# Designing a minibinder for a DUF7673 family protein

A helix rich in alanine gives a binder little to hold. Its small side chains offer only shallow relief, so a partner has to fit closely around the few larger hydrophobic groups while satisfying the polar ones beside them. That was the problem posed by this site on a DUF7673 family protein from Gammaproteobacteria. Every structure and outcome here was computed, not measured in an assay.

Target sequence: MKPLTATAALASVLAATDEAETARAHAYQQGMPALIRLLDVARRHSGQSAVVGRFLLGLYNGPENPFDLTSLRALDHSLLEDCLLLLRMDNQPAREIHEYLSNGSVLFAELHQAYGQGGAQ

Starting binder sequence: SKHAEVRKKQKQFLVDQKTMIKALEEGEKFSLAQLQLIAQAFDKQFNIIKGESKNIKPLDPEQKELWEETQKEHAKLMKLLAEAMEAVKAQ

Predicted structure:
Amino acid sequence: MKPLTATAALASVLAATDEAETARAHAYQQGMPALIRLLDVARRHSGQSAVVGRFLLGLYNGPENPFDLTSLRALDHSLLEDCLLLLRMDNQPAREIHEYLSNGSVLFAELHQAYGQGGAQ
Amino acid sequence: SKHAEVRKKQKQFLVDQKTMIKALEEGEKFSLAQLQLIAQAFDKQFNIIKGESKNIKPLDPEQKELWEETQKEHAKLMKLLAEAMEAVKAQ
């Protein structure tokens, strides 16, 4: 361990912040298209749509919408990759998942109606 | 592992906090603009570290101890910066 000057400590902190912000921006760049694709899939009426819908609700409100992780085994590779990209974006939360979209509250209300506790069949 | 990565970031930030605290305690002179930049930079990184620590559950004992020390140094640093800013403004 080497002692740092005040100037070096400030530079180190600024560099660490820049690295964190760059990583967050990269996750956002990949995660937003994935979120949009997953929302589109969740509005369809297929077995994979139900898995994606429950996954999104779980991210939105986990306590009310517990999600069985083994359900992801039913997804096509591209849908699984989108779920992983979304998890990366949501892992360092700048905001709630529905806040990434201007109409997010409406979209997640629709998901809750379709796949919430009453929609499990 | 995420635990090891978070510990590395916390350890480096703690070193940076202590370095800046020492400089301020030894009377190193900064302009008001520099003090404002320093306060903003350290507060911003503190909140990033806080968020990263919250995302890893549960914290191991070493990471918890580092986080508690980081919080203590943060409070001390912000107080010293506020005092330095007031001293510069009084001139």

The 91-residue minibinder laid the first two of its three helices along the target helix running from Ala6 to Glu21. Each round applied several changes to the parent, meaning the best design so far, and only an improvement replaced it. Changes always refer to binder residues.

## Round 1: Q12F, F42I, K44G

Binder Gln12 grazed target Ser12, and Phe42 covered target Ala9 and Val13. Binder Lys44 lay against target Thr17 and formed a salt bridge with Glu21.

Compared with the parent, the variant was predicted to bind far worse. It could not be placed reliably on the target. Glycine removes the salt bridge and tends to destabilize helices, making K44G a plausible cause, though the other changes may have contributed.

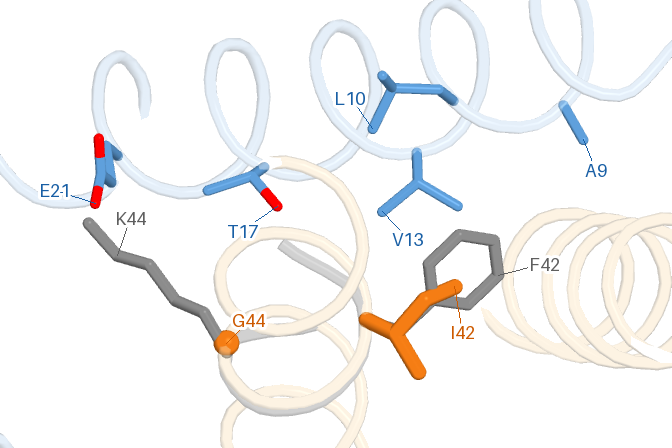
F42I and K44G laid onto the parent's pose, with old side chains gray, new ones orange, and target Ala9, Leu10, Val13, Thr17 and Glu21 blue. Dashes in these pictures mark polar contacts in a single prediction; the text goes by what most predictions agree on, which may be fewer bonds.

## Round 2: M20I, F42L

Binder Met20, in helix 1, rested on target Ala6, while Phe42, in helix 2, met target Ala9 and Val13.

The pair left predicted affinity about where it was. Binder Ile20 reached target Ala6 and Ala9, but Leu42 only brushed target Val13. Both replacements stayed hydrophobic, and the aromatic ring at position 42 appeared dispensable.

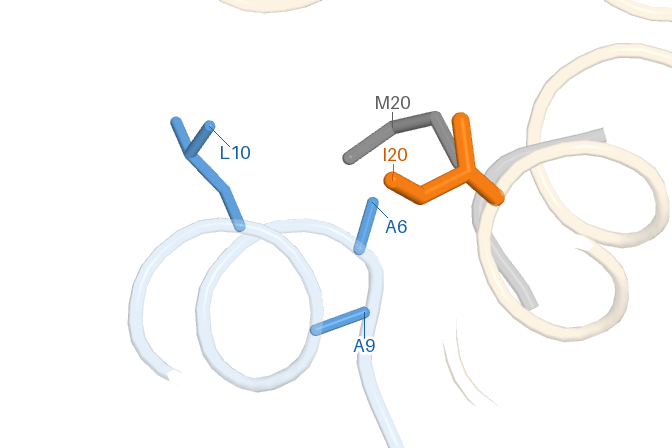
M20I beside target Ala6, Ala9 and Leu10.

## Round 3: Q12S, T19A, I48F

Binder Gln12 skimmed target Ser12, Thr19 nestled among target Leu4, Thr5 and Ala9, and Ile48 sat on target Thr17 and Ala20.

After these changes, computed affinity was lower. Binder Ala19 kept only faint contacts, Phe48 met target Ala20 and Gln92 but left Thr17, and binder Gln45 lost its hydrogen bond to the target's Thr17 backbone. The fit probably loosened at both ends of the target helix.

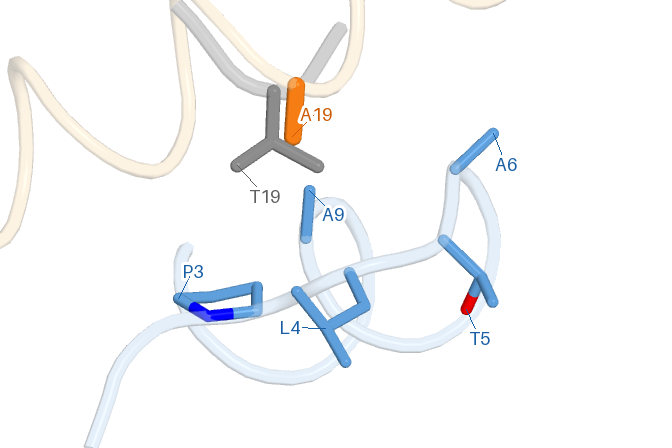
T19A near target Leu4, Thr5 and Ala9.

## Round 4: M20S, E52A, N55P

Binder Met20 contacted target Ala6. Late in helix 2, Glu52 grazed target Gln92, and Asn55 hydrogen-bonded to the backbone of target Asn91.

Modelled binding moved neither clearly up nor down. Binder Ser20 scarcely reached the target and Pro55 lost the hydrogen bond. New contacts may have compensated: binder Ala52 settled against target Gln92, and binder Lys9 formed a salt bridge with target Glu19.

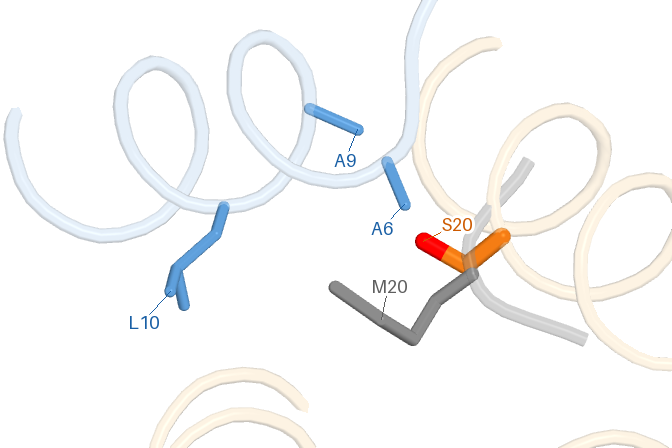
M20S with target Ala6, Ala9 and Leu10.

## Round 5: K2R, V15K, I56L, V88L

Binder Lys2 lightly touched target Asn91. Binder Val15, Ile56 and Val88 had no consistent contact with the target.

With these changes, the predicted complex stayed about as strong as before. Binder Arg2 gained a hydrogen bond to target Asn91, while binder Phe42 slipped off target Ala9. A hydrogen bond at the rim competes with water, which may have limited its value.

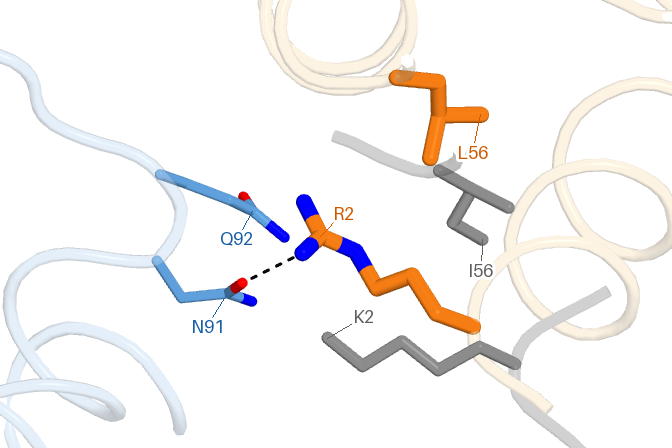
K2R and I56L with target Asn91 and Gln92.

## Round 6: T19H, F42H

Binder Thr19 and Phe42 approached target Ala9 from different helices, the former also touching target Leu4 and Thr5, the latter Val13.

Built into the parent, the histidines loosened predicted binding drastically. No dependable bound arrangement emerged. Histidine may have been too bulky at position 19, too polar at 42, or both.

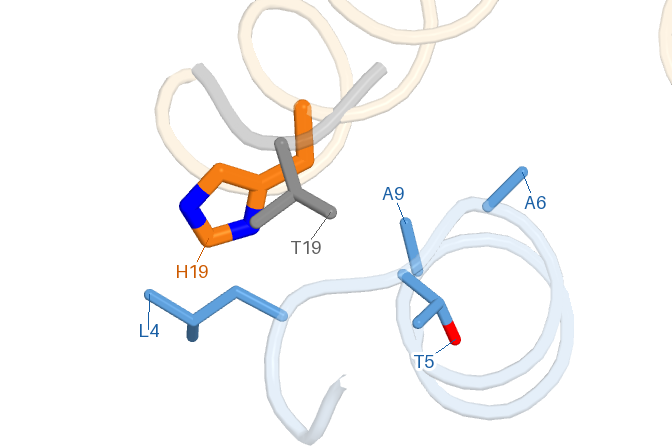
T19H among target Leu4, Thr5, Ala6 and Ala9.

## Round 7: E28M, I38D, I48P, N55G

Glu28, in a binder loop, brushed target Ala6. Along helix 2, Ile38 met target Leu10, Ile48 met target Thr17 and Ala20, and Asn55 bonded to the backbone of target Asn91.

Set against the parent, this variant's modelled binding was judged far worse, and its position was uncertain. Aspartate would put a charge against a leucine, while proline and glycine would undermine helix 2, so several causes were plausible.

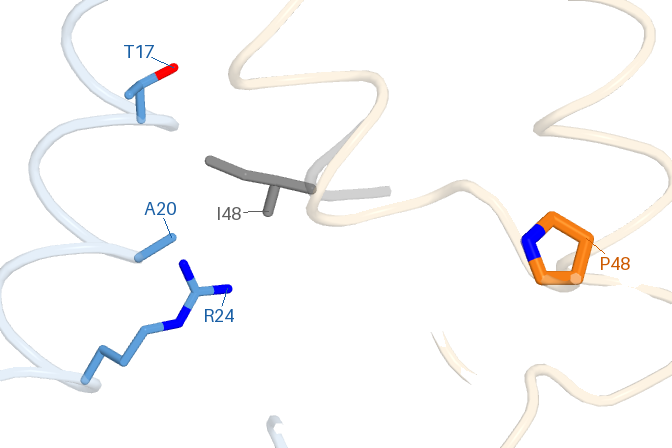
I48P laid onto the parent's pose, with target Thr17, Ala20 and Arg24.

## Round 8: D16E, T19V, I48L, N55Y

Binder Asp16 lay over target Ala9 and Val13 and hydrogen-bonded to Ser12. Binder Thr19 touched target Leu4, Thr5 and Ala9; Ile48 touched target Thr17 and Ala20; and Asn55 bonded to target Asn91.

These changes left expected affinity essentially as it was. Binder Glu16 kept the bond to target Ser12, and Val19, shaped like threonine, kept the same neighbors. Binder Tyr55 found target Pro93, perhaps offsetting contacts shed at binder positions 45 and 48.

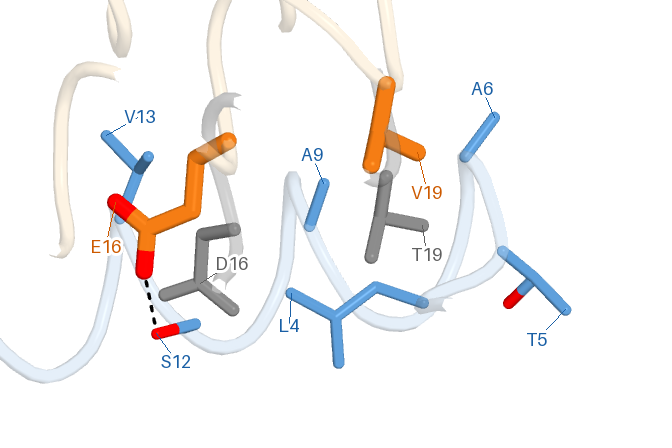
D16E and T19V with target Leu4, Thr5, Ala9, Ser12 and Val13.

## Round 9: D16T, T19L, Q45W, I48L

Binder Gln45 lay against target Val13 and Ala16 and hydrogen-bonded to the side chain and backbone of Thr17. Binder Asp16 bonded to target Ser12, Thr19 sat by target Ala9, and Ile48 by target Thr17 and Ala20.

Afterward, predicted affinity was much lower, with no trustworthy placement of the binder. Tryptophan is far larger than glutamine and cannot reproduce its hydrogen bonding, making Q45W a reasonable suspect, although positions 16 and 19 could also have mattered.

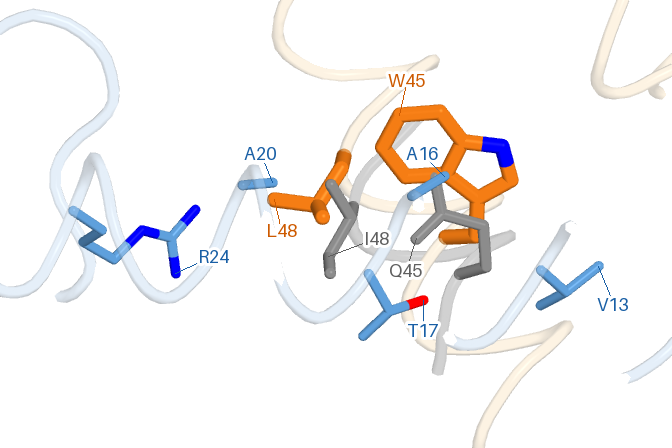
Q45W and I48L near target Val13, Ala16, Thr17 and Ala20.

## Round 10: K2E, D16R, I38V, E52A

Binder Lys2 and Glu52 skimmed target Asn91 and Gln92, respectively. Binder Asp16 contacted target Ala9, Ser12 and Val13, and Ile38 leaned on target Leu10.

Computed binding moved sharply downward, leaving the contacts unresolved. A long, positive arginine may not have fitted where aspartate did, and the shorter valine may have covered target Leu10 less well.

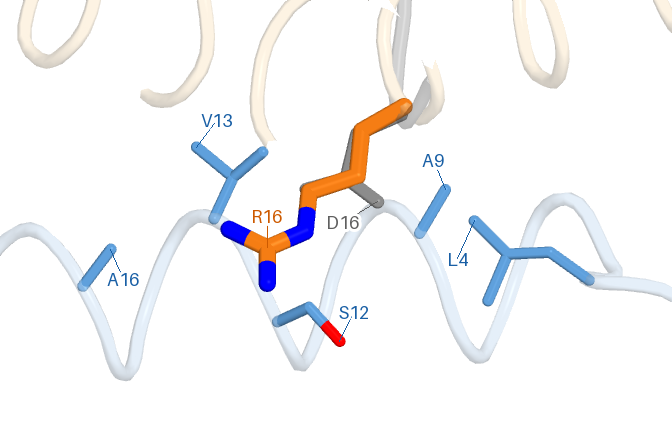
D16R facing target Ala9, Ser12 and Val13.

## Round 11: F13L, D16N, L37H

Binder Phe13 and Asp16 both touched target Val13, with the aspartate also meeting target Ala9 and Ser12. Binder Leu37 rested against target Leu10.

The modelled complex remained about as strong as the parent's. Binder Asn16 preserved the aspartate's contacts, suggesting that a charge was unnecessary there. Binder Leu13 only grazed target Val13, and His37 shifted to target Leu14. New contacts from binder Lys2 and Val15, to target Asn91 and Pro3, may have balanced the losses.

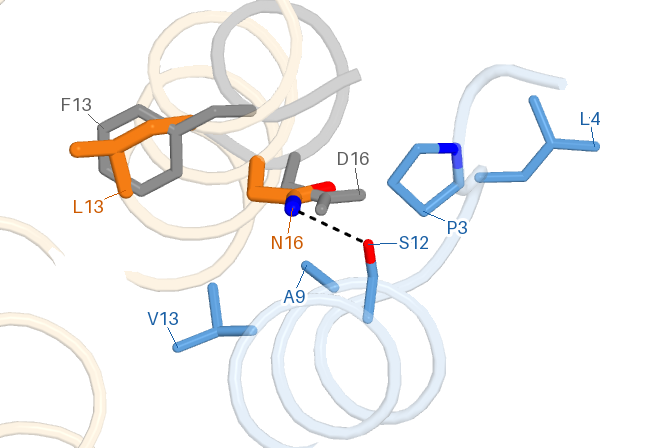
D16N and F13L with target Ala9, Ser12 and Val13.

## Round 12: K2R, Q12E, G51Y, P58S

Binder Lys2 and Gln12 made glancing contact with target Asn91 and Ser12, respectively. Gly51 and Pro58, in binder helix 2, had no lasting target contacts.

Introduced together, these changes tightened predicted binding, and the variant became the parent. Binder Tyr51 lay along the target loop from Pro93 to Glu96 and hydrogen-bonded to target Glu99. Binder Lys54 gained a salt bridge with target Glu96, and Arg2 replaced binder Asn55 as the partner of target Asn91.

Tyrosine, a broad ring with a polar tip, probably contributed most by filling space that glycine had left empty. It was never tested alone, but K2R had brought no net gain in round 5.

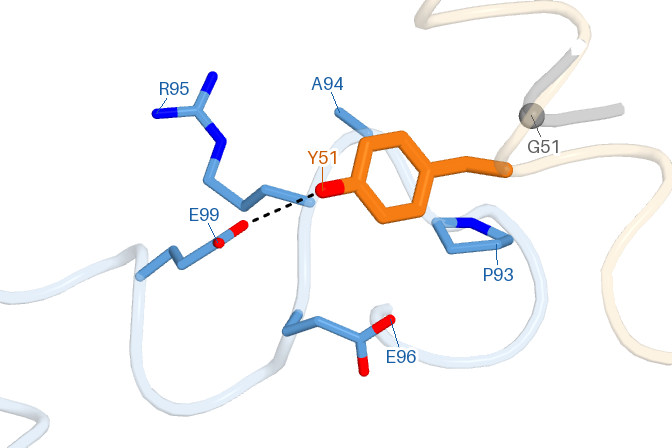
G51Y beside target Pro93, Ala94, Arg95, Glu96 and Glu99.

## Round 13: R2E, F42Y

Binder Arg2 hydrogen-bonded to the side chain and backbone of target Asn91, and Phe42 covered target Ala9 and Val13.

Weighed against the new parent, the variant was predicted to bind worse. Binder Glu2 lost contact, Tyr42 retained only target Val13, and Tyr51 pulled away from much of the target loop. Glutamate cannot donate hydrogen bonds as arginine does, and the added hydroxyl at 42 may have suited its hydrophobic surroundings poorly.

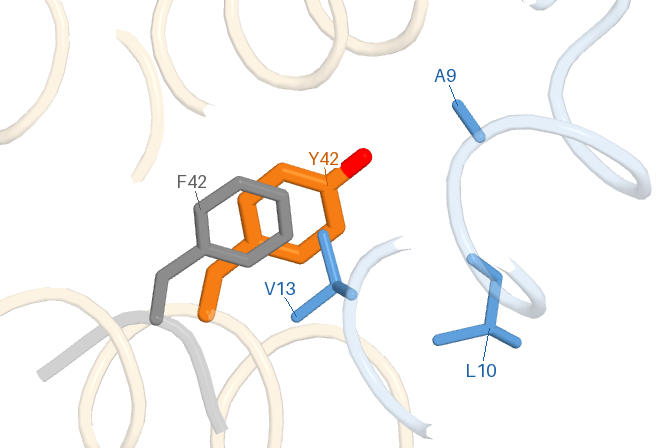
F42Y near target Ala9, Leu10 and Val13.

## Round 14: R2T, F30V, Q45A, Y51D

Binder Arg2 bonded to target Asn91, Phe30 touched target Ala6, Gln45 bonded to target Thr17, and Tyr51 covered the target loop.

This combination greatly weakened computed affinity, and no convincing bound structure was found. Every replacement was smaller, probably stripping contacts across the site. Binder Asp51 may also have been repelled by target Glu96 and Glu99.

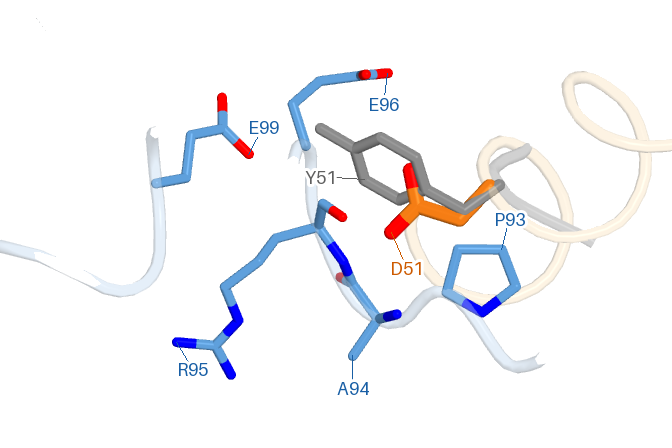
Y51D laid onto the parent's pose, with target Pro93 through Glu96 and Glu99.

## Round 15: D16N, Q63I

Binder Asp16 still lay over target Ala9 and Val13 and bonded to Ser12. Gln63, in binder helix 3, made no regular target contact.

After these changes, predicted affinity was higher, and both were carried forward. Binder Asn16 kept the same partners and Ile63 gained none, so the contacts did not explain the gain. A neutral amide may be easier to bury than a carboxylate; if so, the accompanying changes masked that benefit in round 11.

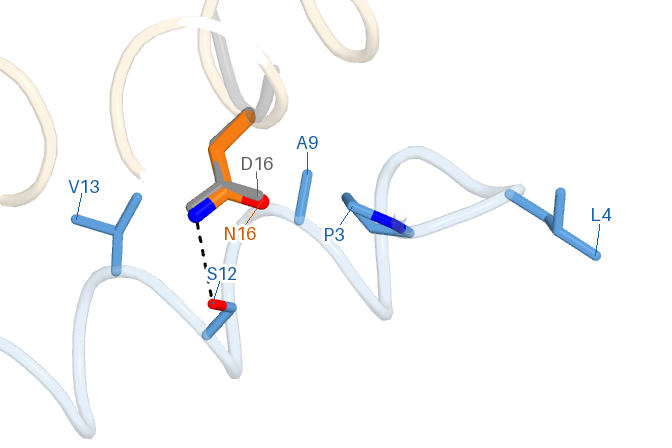
D16N with target Ala9, Ser12 and Val13.

## Round 16: R2V, L37E, I38W, E52S

Binder Leu37 and Ile38 both pressed against target Leu10, and Arg2 bonded to target Asn91. Binder Glu52 had no steady partner on the target.

Relative to the parent, modelled binding moved downward. Binder Trp38 reached target Ala6 and Leu10, but Glu37 made only faint contact, Val2 made none, and binder Ala41 lost target Leu14. Charge and bulk probably disturbed this hydrophobic patch, despite a new salt bridge between binder Lys9 and target Glu19.

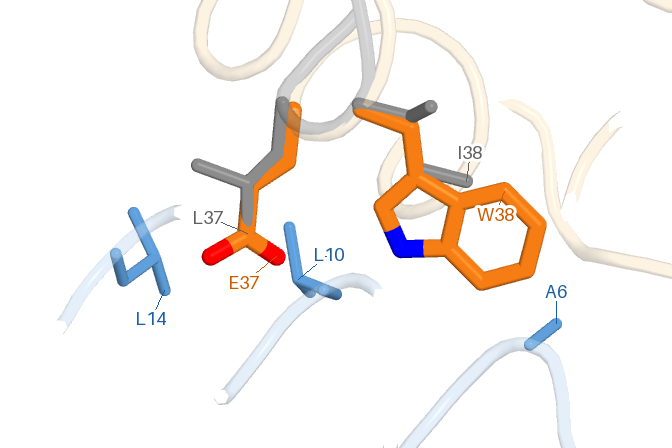
I38W and L37E beside target Ala6, Leu10 and Leu14.

## Round 17: F30M, M85I

Phe30, in the binder's first connecting loop, rested on target Ala6. Met85, in binder helix 3, lay outside the interface.

With this pair, the predicted complex held about as before. Binder Met30 only brushed target Ala6, and Ile85 remained out of contact, suggesting that the ring at this edge contributed little.

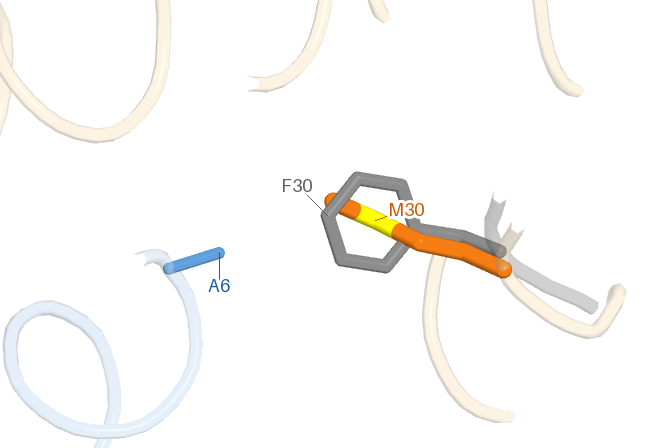
F30M next to target Ala6.

## Round 18: F42M, D43S, E52A

All three positions lay in binder helix 2. Phe42 touched target Ala9 and Val13, whereas binder Asp43 and Glu52 had no persistent target contacts.

Placed in the parent, the changes tightened predicted binding and were kept. Binder Met42 held target Val13 but not Ala9, and binder Met20 gained target Leu10. Flexible methionine may have let the helices settle more closely, though removing two negative charges could also have helped.

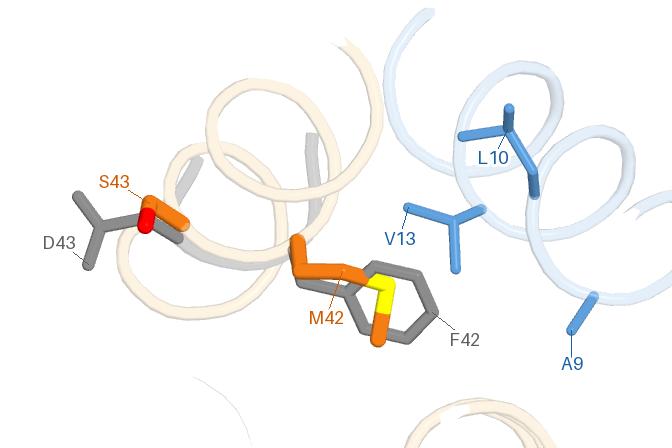
F42M and D43S with target Ala9, Leu10 and Val13.

## The resulting design

The round 18 variant was the best overall, with a confidently modelled interface and far better predicted binding than the start. It carried K2R, Q12E, G51Y and P58S from round 12, D16N and Q63I from round 15, and F42M, D43S and E52A from round 18.

Final binder sequence: SRHAEVRKKQKEFLVNQKTMIKALEEGEKFSLAQLQLIAQAMSKQFNIIKYASKNIKSLDPEIKELWEETQKEHAKLMKLLAEAMEAVKAQ

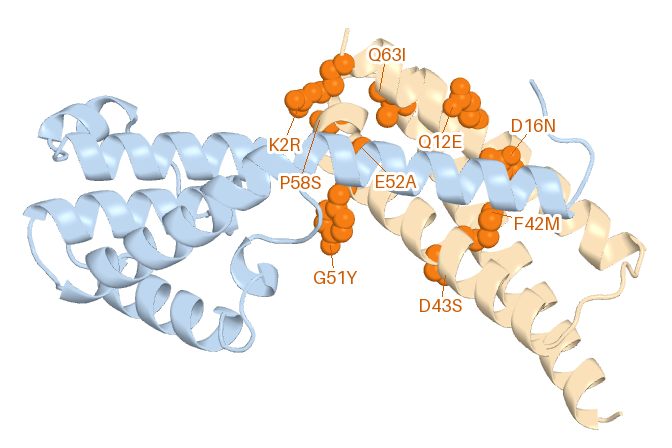
The whole final complex, with the target pale blue, the binder pale orange, and side chains that differ from the start as orange spheres.

## What this target wants from a binder

Because changes always came in groups, preferences at single positions remained inferences. The predictions favored hydrophobic cover for target Ala6, Leu10, Val13 and Leu14, supplied by binder Phe13, Met20, Phe30, Leu37, Ile38, Ala41 and Met42. Position 42 accommodated methionine, phenylalanine or leucine, and position 19 a compact, branched threonine or valine. Positions 20 and 30 were forgiving, whereas every variant that replaced Ile38 fared worse.

Among polar contacts, the predictions favored binder Asn16 against target Ser12, Gln45 against target Thr17, and Lys44 against target Glu21. They also favored reaching the neighboring target loop, with tyrosine at binder position 51 across target Pro93 to Glu96, lysine at 54 beside target Glu96, and arginine at 2 bonding to target Asn91.

The features to avoid were those seen in variants with weaker predicted binding: arginine or threonine at binder position 16, alanine or larger side chains at 19, acidic residues at 37, 38 or 51, isoleucine or polar rings at 42, loss of Gln45, and glycine or proline in the middle of helix 2.